# What the strand face and loops of an inclusion body protein ask of a helical minibinder

The difficulty with this site is that it changes character over a short distance. The middle is a strand surface where greasy side chains (M99, L101, F103) sit among polar ones (T65, Q129, S131). One flank is a loop region with two opposite charges, R88 and E93, close to the nonpolar P97 and F98. Another edge offers I133 and I134, which are purely hydrophobic. A binder has to satisfy all of these at once.

The target is an inclusion body protein from Bacteria, possibly a single domain of it.

Target sequence: MMSKTINVHVTIDTIALAKAYSNPSKDFNNPTGIGHNFSYMIATSNTISGSGTGDLNFSAQVGDTVRFFGNSASNNFEDAILLYGIDRFGGVEVFSPFMSLTFTKNGVSPSNQNVLPAHIGSQQFWFYQSSVIIAGTENYKVVFAFYKRDENGNPILFGYFQWDPTITVTG

The binder is a 72-residue minibinder with three helices. Helix 1 runs along the charged loop and the isoleucine edge, helix 2 crosses the strands, and helix 3 reaches the loop around S96 to F98.

Starting binder sequence: MTRVERFRKTVETIKSIEELERILAALQQAKRKMEESARQQGLENSEETIVNLKEIDQMIEIVKEVLARLRQ

The predicted pose of the binder on its target:
């Protein structure tokens, strides 16, 4: 009852990233480590600092649910990214095992060229979800695949990437 | 070292019964949420669900073990 859900949205600037890393890893087990200046993270109402940066600091307590959503700056309409890991590499095991979840529920979309009234209809949503199970500091990696569009509009793998934000949960 | 082994090492350093009780409650809640989410999506039998729930169960037992020792 007292726990809250923290939704963390991750946006990747794929144009800047591709300019900076022209030959990224094609091995999903060995993603290319990147600087923190290509990712932009926001949480809902729980931000302490770093909103809109690759180093988001959000407040959480034991018992909270955390979700991670990821997309490109074009909302995957052009370049696309797909989060495929939220992986601890140091510190305390703050997160329980993440589960990838896919839900179908009514979403909101434009009904016509005027956008309003909204169309309310079935949409698919997916995210990683975990729980905060222990207080402490965890160093974790956000791991993603990056796809470019070919001349026919089909996504083609460009490479695998990761960067390493931190979370600190107080008791 | 596995997630469960790392978790055990961390939990064994905790001496506060109150803190361990909060961790246990959080794990039990995490288990219930995962079970409900899996049921809603028809994923009860997926390997991801089975492995994750087994891992959470192991973490729960570790916390109970440490609590039992501190309460002696």
């Amino acid at each position: 009852m007292m726990s809250k859900t923290i939704n963390v949205h991750v946006t990747i600037d794929t144009i800047a990233l591709a300019k900076a890393y022209s030959n990224p890893s094609k091995d999903f087990n060995n993603p290319t480590g990147i600087g923190h200046n290509f990712s932009y993270m926001i949480a809902t109402s729980n931000t302490i600092s770093g909103s809109g940066t690759g180093d988001l600091n959000f407040s959480a307590q034991v018992g909270d649910t955390v979700r991670f959503f990821g997309n490109s700056a074009s909302n995957n309409f052009e370049d696309a990214i797909l989060l495929y890991g939220i992986d601890r590499f140091g510190g305390v095991e703050v997160f329980s095992p993440f589960m990838s979840l896919t839900f179908t529920k009514n979403g909101v979309s434009p009904s016509n060229q005027n956008v309003l009234p909204a169309h309310i209809g079935s949409q698919q949503f997916w995210f990683y979800q975990s729980s905060v199970i222990i207080a402490g500091t965890e160093n974790y990696k956000v791991v993603f695949a990056f796809y470019k569009r070919d001349e026919n509009g089909n996504p083609i793998l460009f490479g695998y990437f990761q960067w390493d934000p931190t979370i600190t949960v107080t008791g | 070292m596995t997630r469960v082994e790392r978790f055990r090492k961390t939990v064994e350093t905790i001496k506060s019964i109150e803190e361990l009780e909060r961790i246990l409650a959080a794990l039990q809640q995490a288990k219930r949420k995962m079970e409900e989410s899996a049921r809603q999506q028809g994923l009860e039998n997926s390997e991801e669900t089975i492995v994750n729930l087994k891992e959470i169960d192991q973490m729960i037992e570790i916390v109970k073990e440490v609590l039992a020792r501190l309460r002696q």

Everything below is computed: a model predicts the structures and also judges each variant, and no assay has tested any of them. "The reference" means the best design so far, and each variant is compared with it.

## Helix 2 over the strands

The first variant is K33->F, in the binder's helix 2. Predicted affinity increases, and F33 joins the reference. K33 makes a hydrogen bond to the target's T65; F33 instead lies against the target's L101 and Q129. Elsewhere, the binder's T10 picks up contact with I134 and its I23 with I133. A likely reason is that an uncharged aromatic ring suits the nonpolar L101 better than a lysine does.

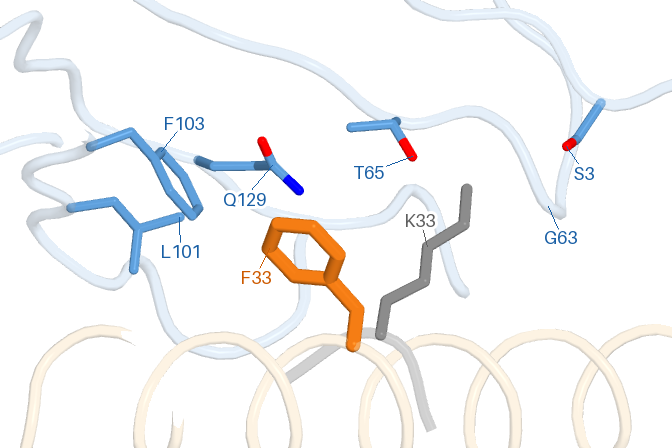
K33->F, with the old side chain in gray, the new one in orange, and the target's S3, G63, T65, L101, F103 and Q129 in blue. Dashes in these pictures mark polar contacts in a single prediction; the description keeps to bonds found in a majority of the models.

Next comes a double swap on the same helix, I23->T with M34->Y. Predicted affinity increases again, and both swaps are kept. I23 rests on the target's I133 and I134; T23 keeps the I133 contact and adds a side-chain hydrogen bond to that residue's backbone. M34 touches only M99, whereas Y34 also covers P97 and F98 and hydrogen-bonds to the backbone of F98. Both new side chains pair a polar group with continued packing, which probably helps, but the two swaps are not separated.

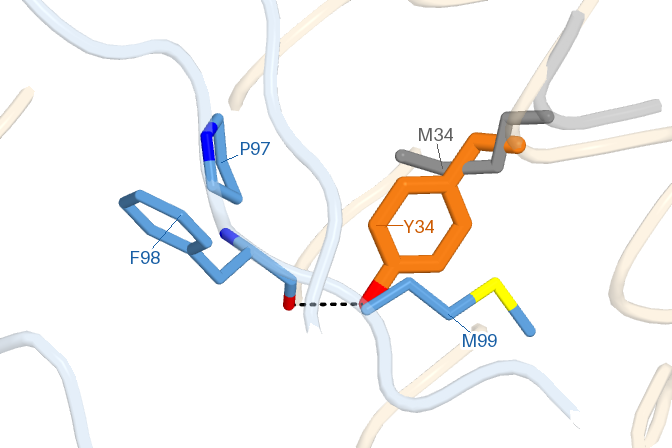
M34->Y beside the target's P97, F98 and M99.

## The proline loop, the isoleucine edge and the middle of helix 2

This variant combines A30->G in helix 2 with N52->H in helix 3. Predicted affinity decreases sharply, so the reference stays as it was. A30 only grazes the target's S96 and S131, and G30 keeps just the touch on S131. N52 sits against P97, while H52 turns up against M99 instead. The binder's R22 gains a hydrogen bond to the backbone of V62, but R6 loses its packing on E93, I14 its contact with I134, and A26 its contact with I133. The losses are spread widely, and nothing here shows which swap causes them.

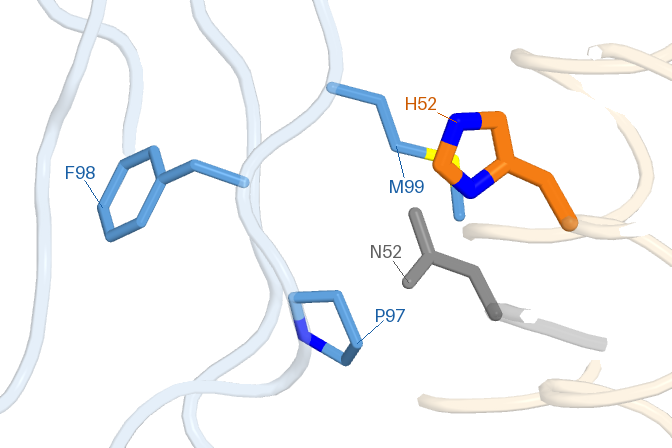
N52->H beside the target's P97, F98 and M99.

Now F7->I in helix 1 is paired with A38->W in helix 2. Predicted affinity decreases by a large margin, and neither swap is kept. F7 packs against the target's I133; I7 ends up on E93. W38 makes fuller contact with M99 than A38 does, and Y34 gains a hydrogen bond to S96, yet Y34 gives up P97 and I14 gives up I134. One plausible factor is that the smaller isoleucine no longer covers I133, though the bulky W38 arrives at the same time.

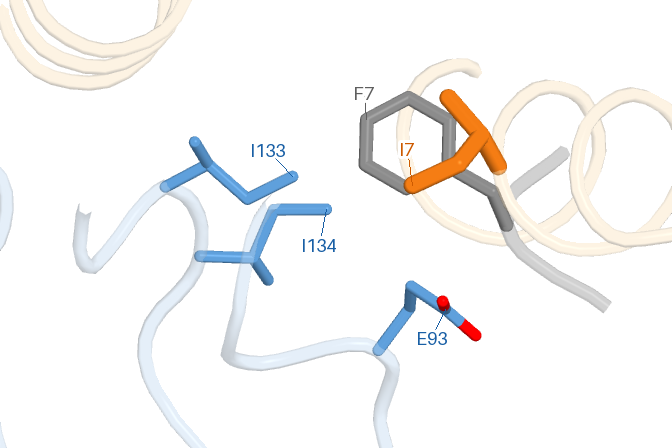
F7->I beside the target's E93, I133 and I134.

The following variant carries L27->Y in helix 2 and L43->G in the loop after it. Predicted affinity decreases greatly, and the reference is unchanged. L27 rests on the target's I133, and L43 has slight contact with M99. In the variant, the model cannot place either new residue with confidence, so there are no new contacts to interpret. Tyrosine is larger than leucine and adds a hydroxyl, which may suit the greasy spot at I133 poorly, but the loss of L43 could matter as well.

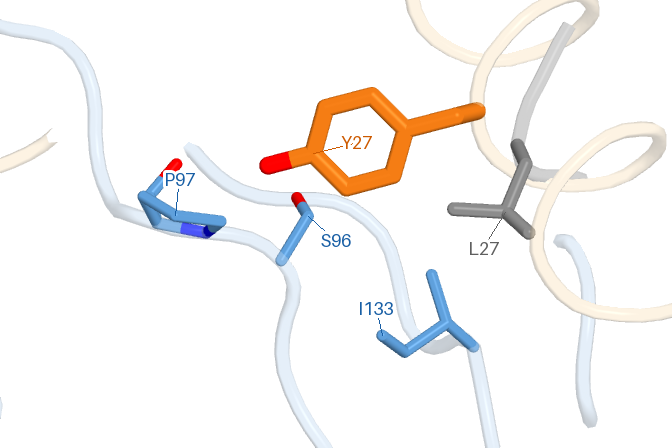
L27->Y beside the target's S96, P97 and I133.

## Small side chains and the F103 end

Here V11->A in helix 1 goes together with S37->G in helix 2. Predicted affinity increases, and both swaps enter the reference. A11 has the same light touch on the target's I134 as V11. S37 packs on M99 and L101, and G37 merely brushes them. F7 now reaches I134 as well as I133, and Q40 settles on F103. Against that, F33 loses its contacts with L101 and Q129, and Y34 loses its hydrogen bond to the backbone of F98. This mixed tally does not explain the gain; smaller side chains may let the helices sit differently.

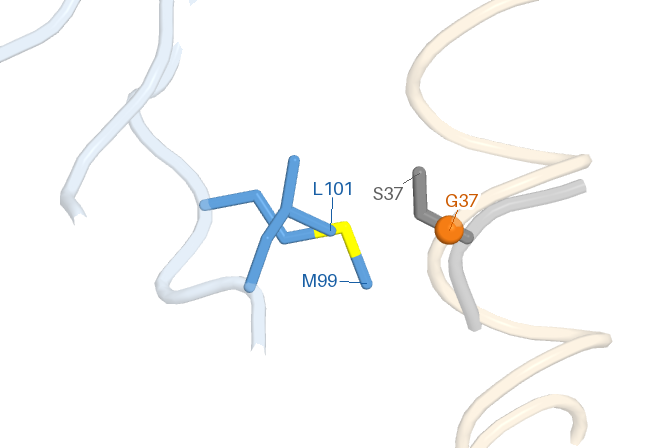
S37->G beside the target's M99 and L101.

Q40->W is a single swap near the end of helix 2. Predicted affinity stays about level, so the reference keeps Q40. Both side chains pack on the target's F103, and no other contact changes. The larger aromatic surface apparently brings no extra benefit at this spot.

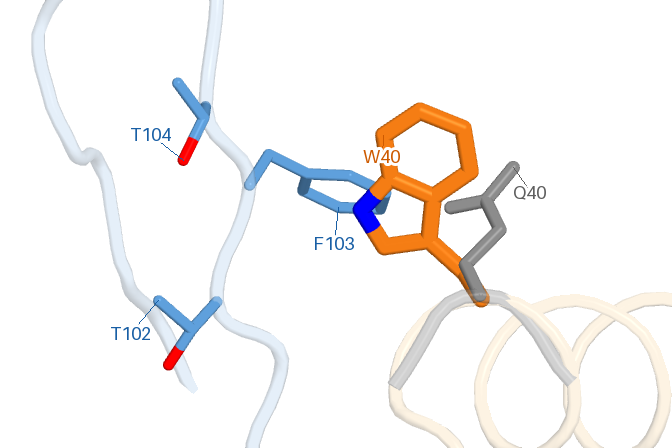
Q40->W beside the target's T102, F103 and T104.

## Helix 1 at the charged loop, with a return to F103

R3->W is a single swap near the start of helix 1. Predicted affinity decreases, and R3 stays. R3 lies on the target's E93 and P97 and forms a salt bridge with E93. W3 still touches E93 and adds R88, but it leaves P97 and, being neutral, cannot form the salt bridge. Its neighbors shift too: R6 moves away from R88 and hydrogen-bonds to the backbone of G91, while T10 trades its packing on V92 for a hydrogen bond to E93. The lost charge pairing is the likeliest cost.

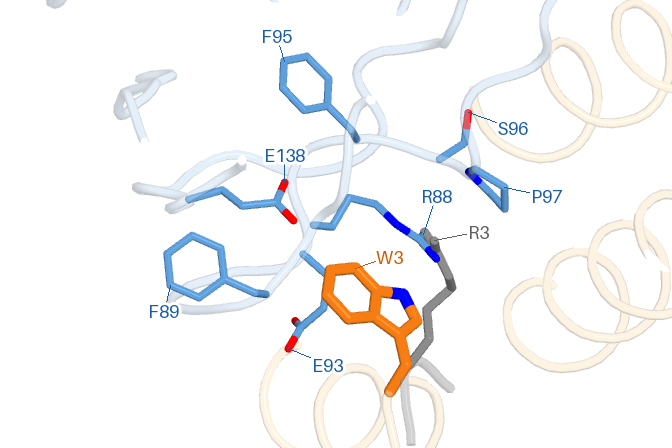
R3->W beside the target's R88, F89, E93, F95, S96, P97 and E138.

Back on helix 2, the next swap is Q40->I. Predicted affinity is essentially unchanged, and the reference still has Q40. The glutamine packs on the target's F103, whereas I40 makes only slight contact with it. Taken with Q40->W, this suggests that neither polarity nor size matters much here.

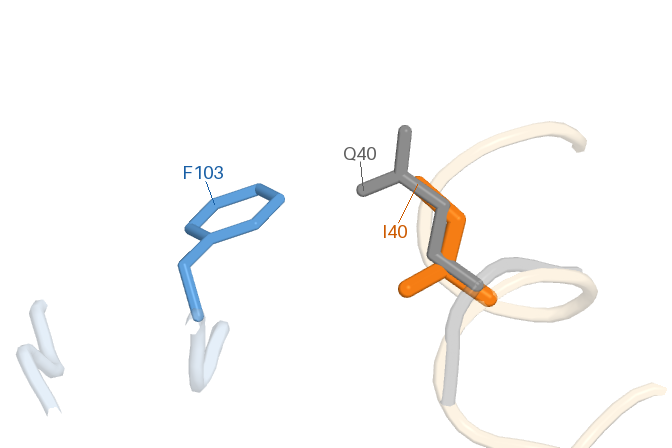
Q40->I beside the target's F103.

T10->V in helix 1 is combined with R22->P at the start of helix 2. Predicted affinity decreases, and neither swap is adopted. V10 keeps the same two contacts as T10, on the target's V92 and I134. R22 lightly touches V62 and G171, while P22 packs on V62. The contacts therefore do not account for the drop. The pair removes a hydroxyl and a positive charge, and the variant cannot say whether either one matters.

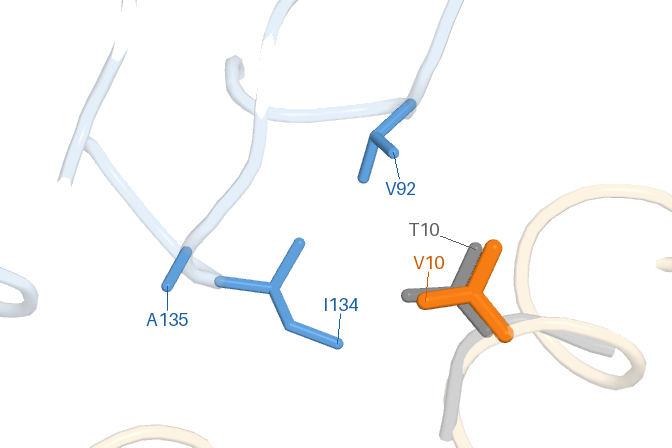
T10->V beside the target's V92, I134 and A135.

## Helix 2 and helix 3 around P97 and M99

This variant pairs A30->G with Y34->L, both in helix 2. Predicted affinity decreases, and the reference keeps A30 and Y34. G30 grazes the target's S96 and S131 just as A30 does, and L34 packs on M99 just as Y34 does. With the contact list unchanged, the contacts give no reason for the drop. Losing the aromatic ring and hydroxyl of Y34 may contribute, but A30->G is present too.

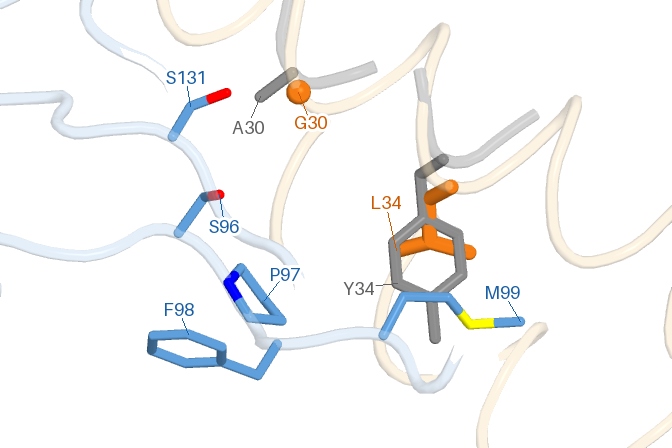
Y34->L and A30->G beside the target's S96, P97, F98, M99 and S131.

On helix 3, I56->F is joined by M59->V. Predicted affinity holds about steady, so the reference does not change. I56 packs on the target's P97, and F56 covers S96 as well. M59 has a light touch on I133 that V59 does not keep, and A26 also loses I133, while E19 gains contact with G171. The small gains and losses may simply offset each other.

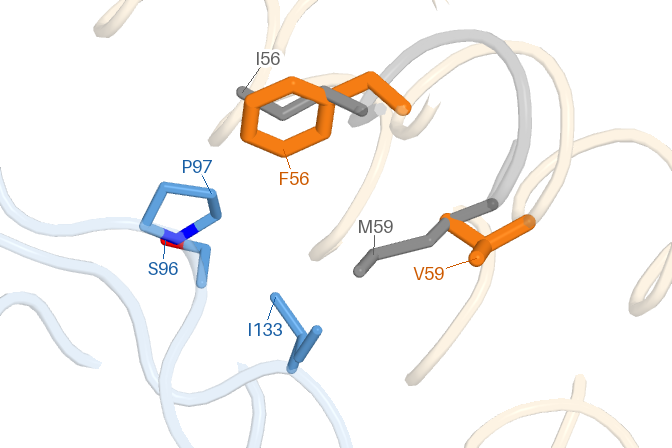
I56->F and M59->V beside the target's S96, P97 and I133.

## Helix 1 between R88, E93 and the isoleucines

A11->S is a single swap in the middle of helix 1. Predicted affinity barely moves, and A11 stays. Both residues just touch the target's I134. Serine is nearly as small as alanine, so the added hydroxyl seems to be tolerated without being useful.

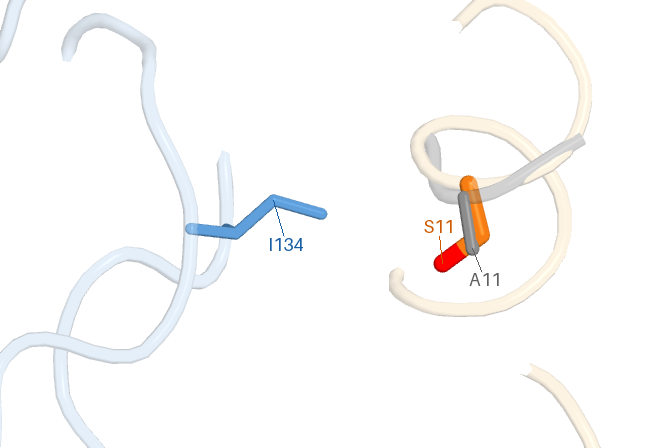
A11->S beside the target's I134.

Next, R6->K and A11->Y are made together in helix 1. Predicted affinity decreases strongly, and both swaps are dropped. R6 packs on the target's R88 and E93 and forms a salt bridge with E93, despite the like charge of R88 nearby. In the variant, neither K6 nor Y11 has a position the model is sure of. Lysine keeps the positive charge, so the bulk of tyrosine in place of a small alanine is a reasonable suspect, though not an isolated one.

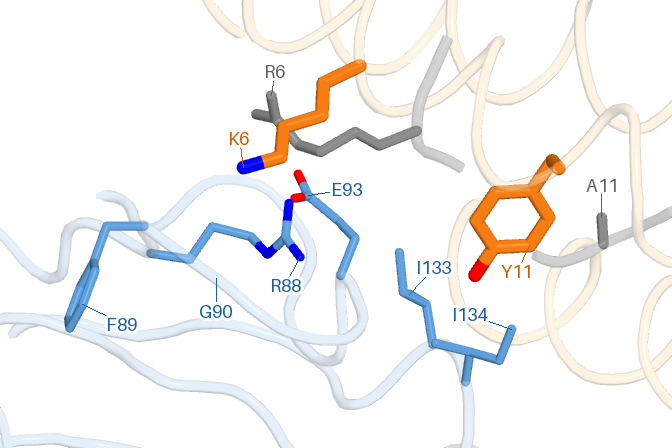
R6->K and A11->Y beside the target's R88, F89, G90, E93, I133 and I134.

R6->D in helix 1 is then tried with L27->F in helix 2. Predicted affinity decreases heavily, and the reference keeps R6 and L27. D6 forms a salt bridge with the target's R88 but gives up the one with E93. F27 still packs on I133. Around them, R3 loses P97, F7 loses I133 and T10 loses I134. Placing a negative charge near E93 probably hurts, though the larger ring at position 27 may share the blame.

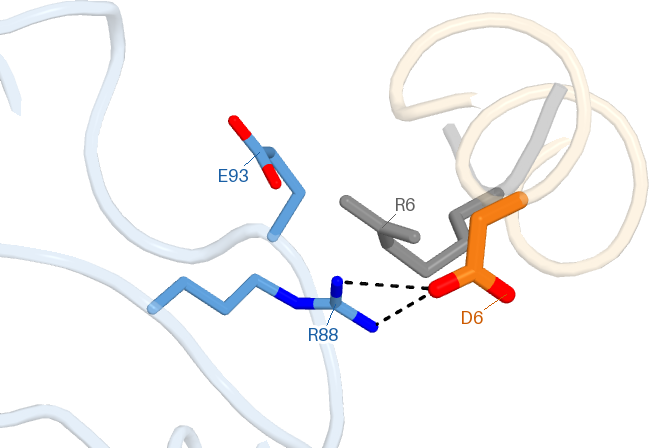
R6->D beside the target's R88 and E93.

The last variant changes helix 1 twice, with R3->P and F7->R. Predicted affinity decreases, and neither swap is carried forward. P3 has no lasting contact with the target, so the packing and salt bridge of R3 are gone. R7 builds a new salt bridge with E93 but leaves I133 and I134, and M59 moves onto I133. The new charge pair apparently does not repay what the two swaps give up together.

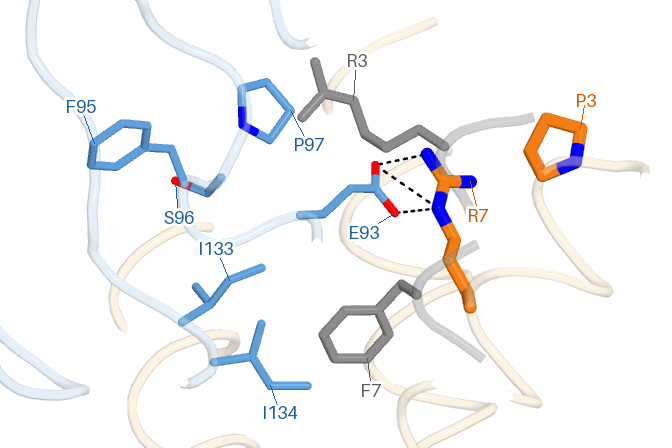
F7->R and R3->P beside the target's E93, F95, S96, P97, I133 and I134.

## The final design and what this target wants

The best design is the reference after V11->A and S37->G. It carries K33->F, I23->T, M34->Y, V11->A and S37->G, and its predicted affinity is far higher than that of the starting design.

Final binder sequence: MTRVERFRKTAETIKSIEELERTLAALQQAKRFYEEGARQQGLENSEETIVNLKEIDQMIEIVKEVLARLRQ

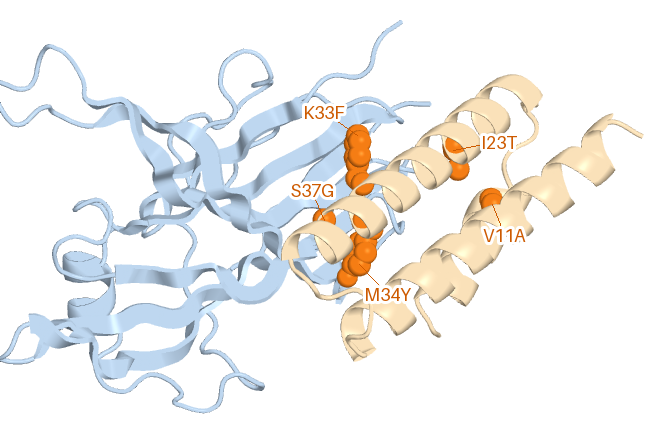
The whole final complex, with the target in pale blue, the binder in pale orange, and the side chains that differ from the start as orange spheres.

At the charged loop, the predictions favor positive side chains facing the target's E93. R3 is the clearest case, since tryptophan alone lowers predicted affinity there. R6 also pairs with E93, and reversing its charge looks unwise, although that swap was only tested alongside another.

At I133 and I134, the final design uses F7, T10, I14, T23, A26 and L27. The predictions favor keeping F7 and L27, but every swap at those two positions came with a partner, so the case is suggestive. T23 shows that a small side chain can combine packing with a backbone hydrogen bond. Position 11 accepts alanine or serine, and tyrosine there is a risk.

Over the strands, an aromatic at position 33 is favored over lysine, the best-isolated gain of the series. Tyrosine at 34 fits the M99 area, with the caution that its swaps were always paired. Position 40, facing F103, tolerates glutamine, tryptophan or isoleucine, so it offers little to gain. Q29 and Q41, never varied, supply hydrogen bonds to the target's backbone at G63, S100 and T102, and are sensible to keep.

At P97, N52 and I56 provide the helix 3 contacts. Phenylalanine at 56 looks neutral when paired with M59->V, while histidine at 52 belongs to a variant that fares much worse. Both variants with A30->G also lose predicted affinity, so glycine there is best avoided until it is tested alone.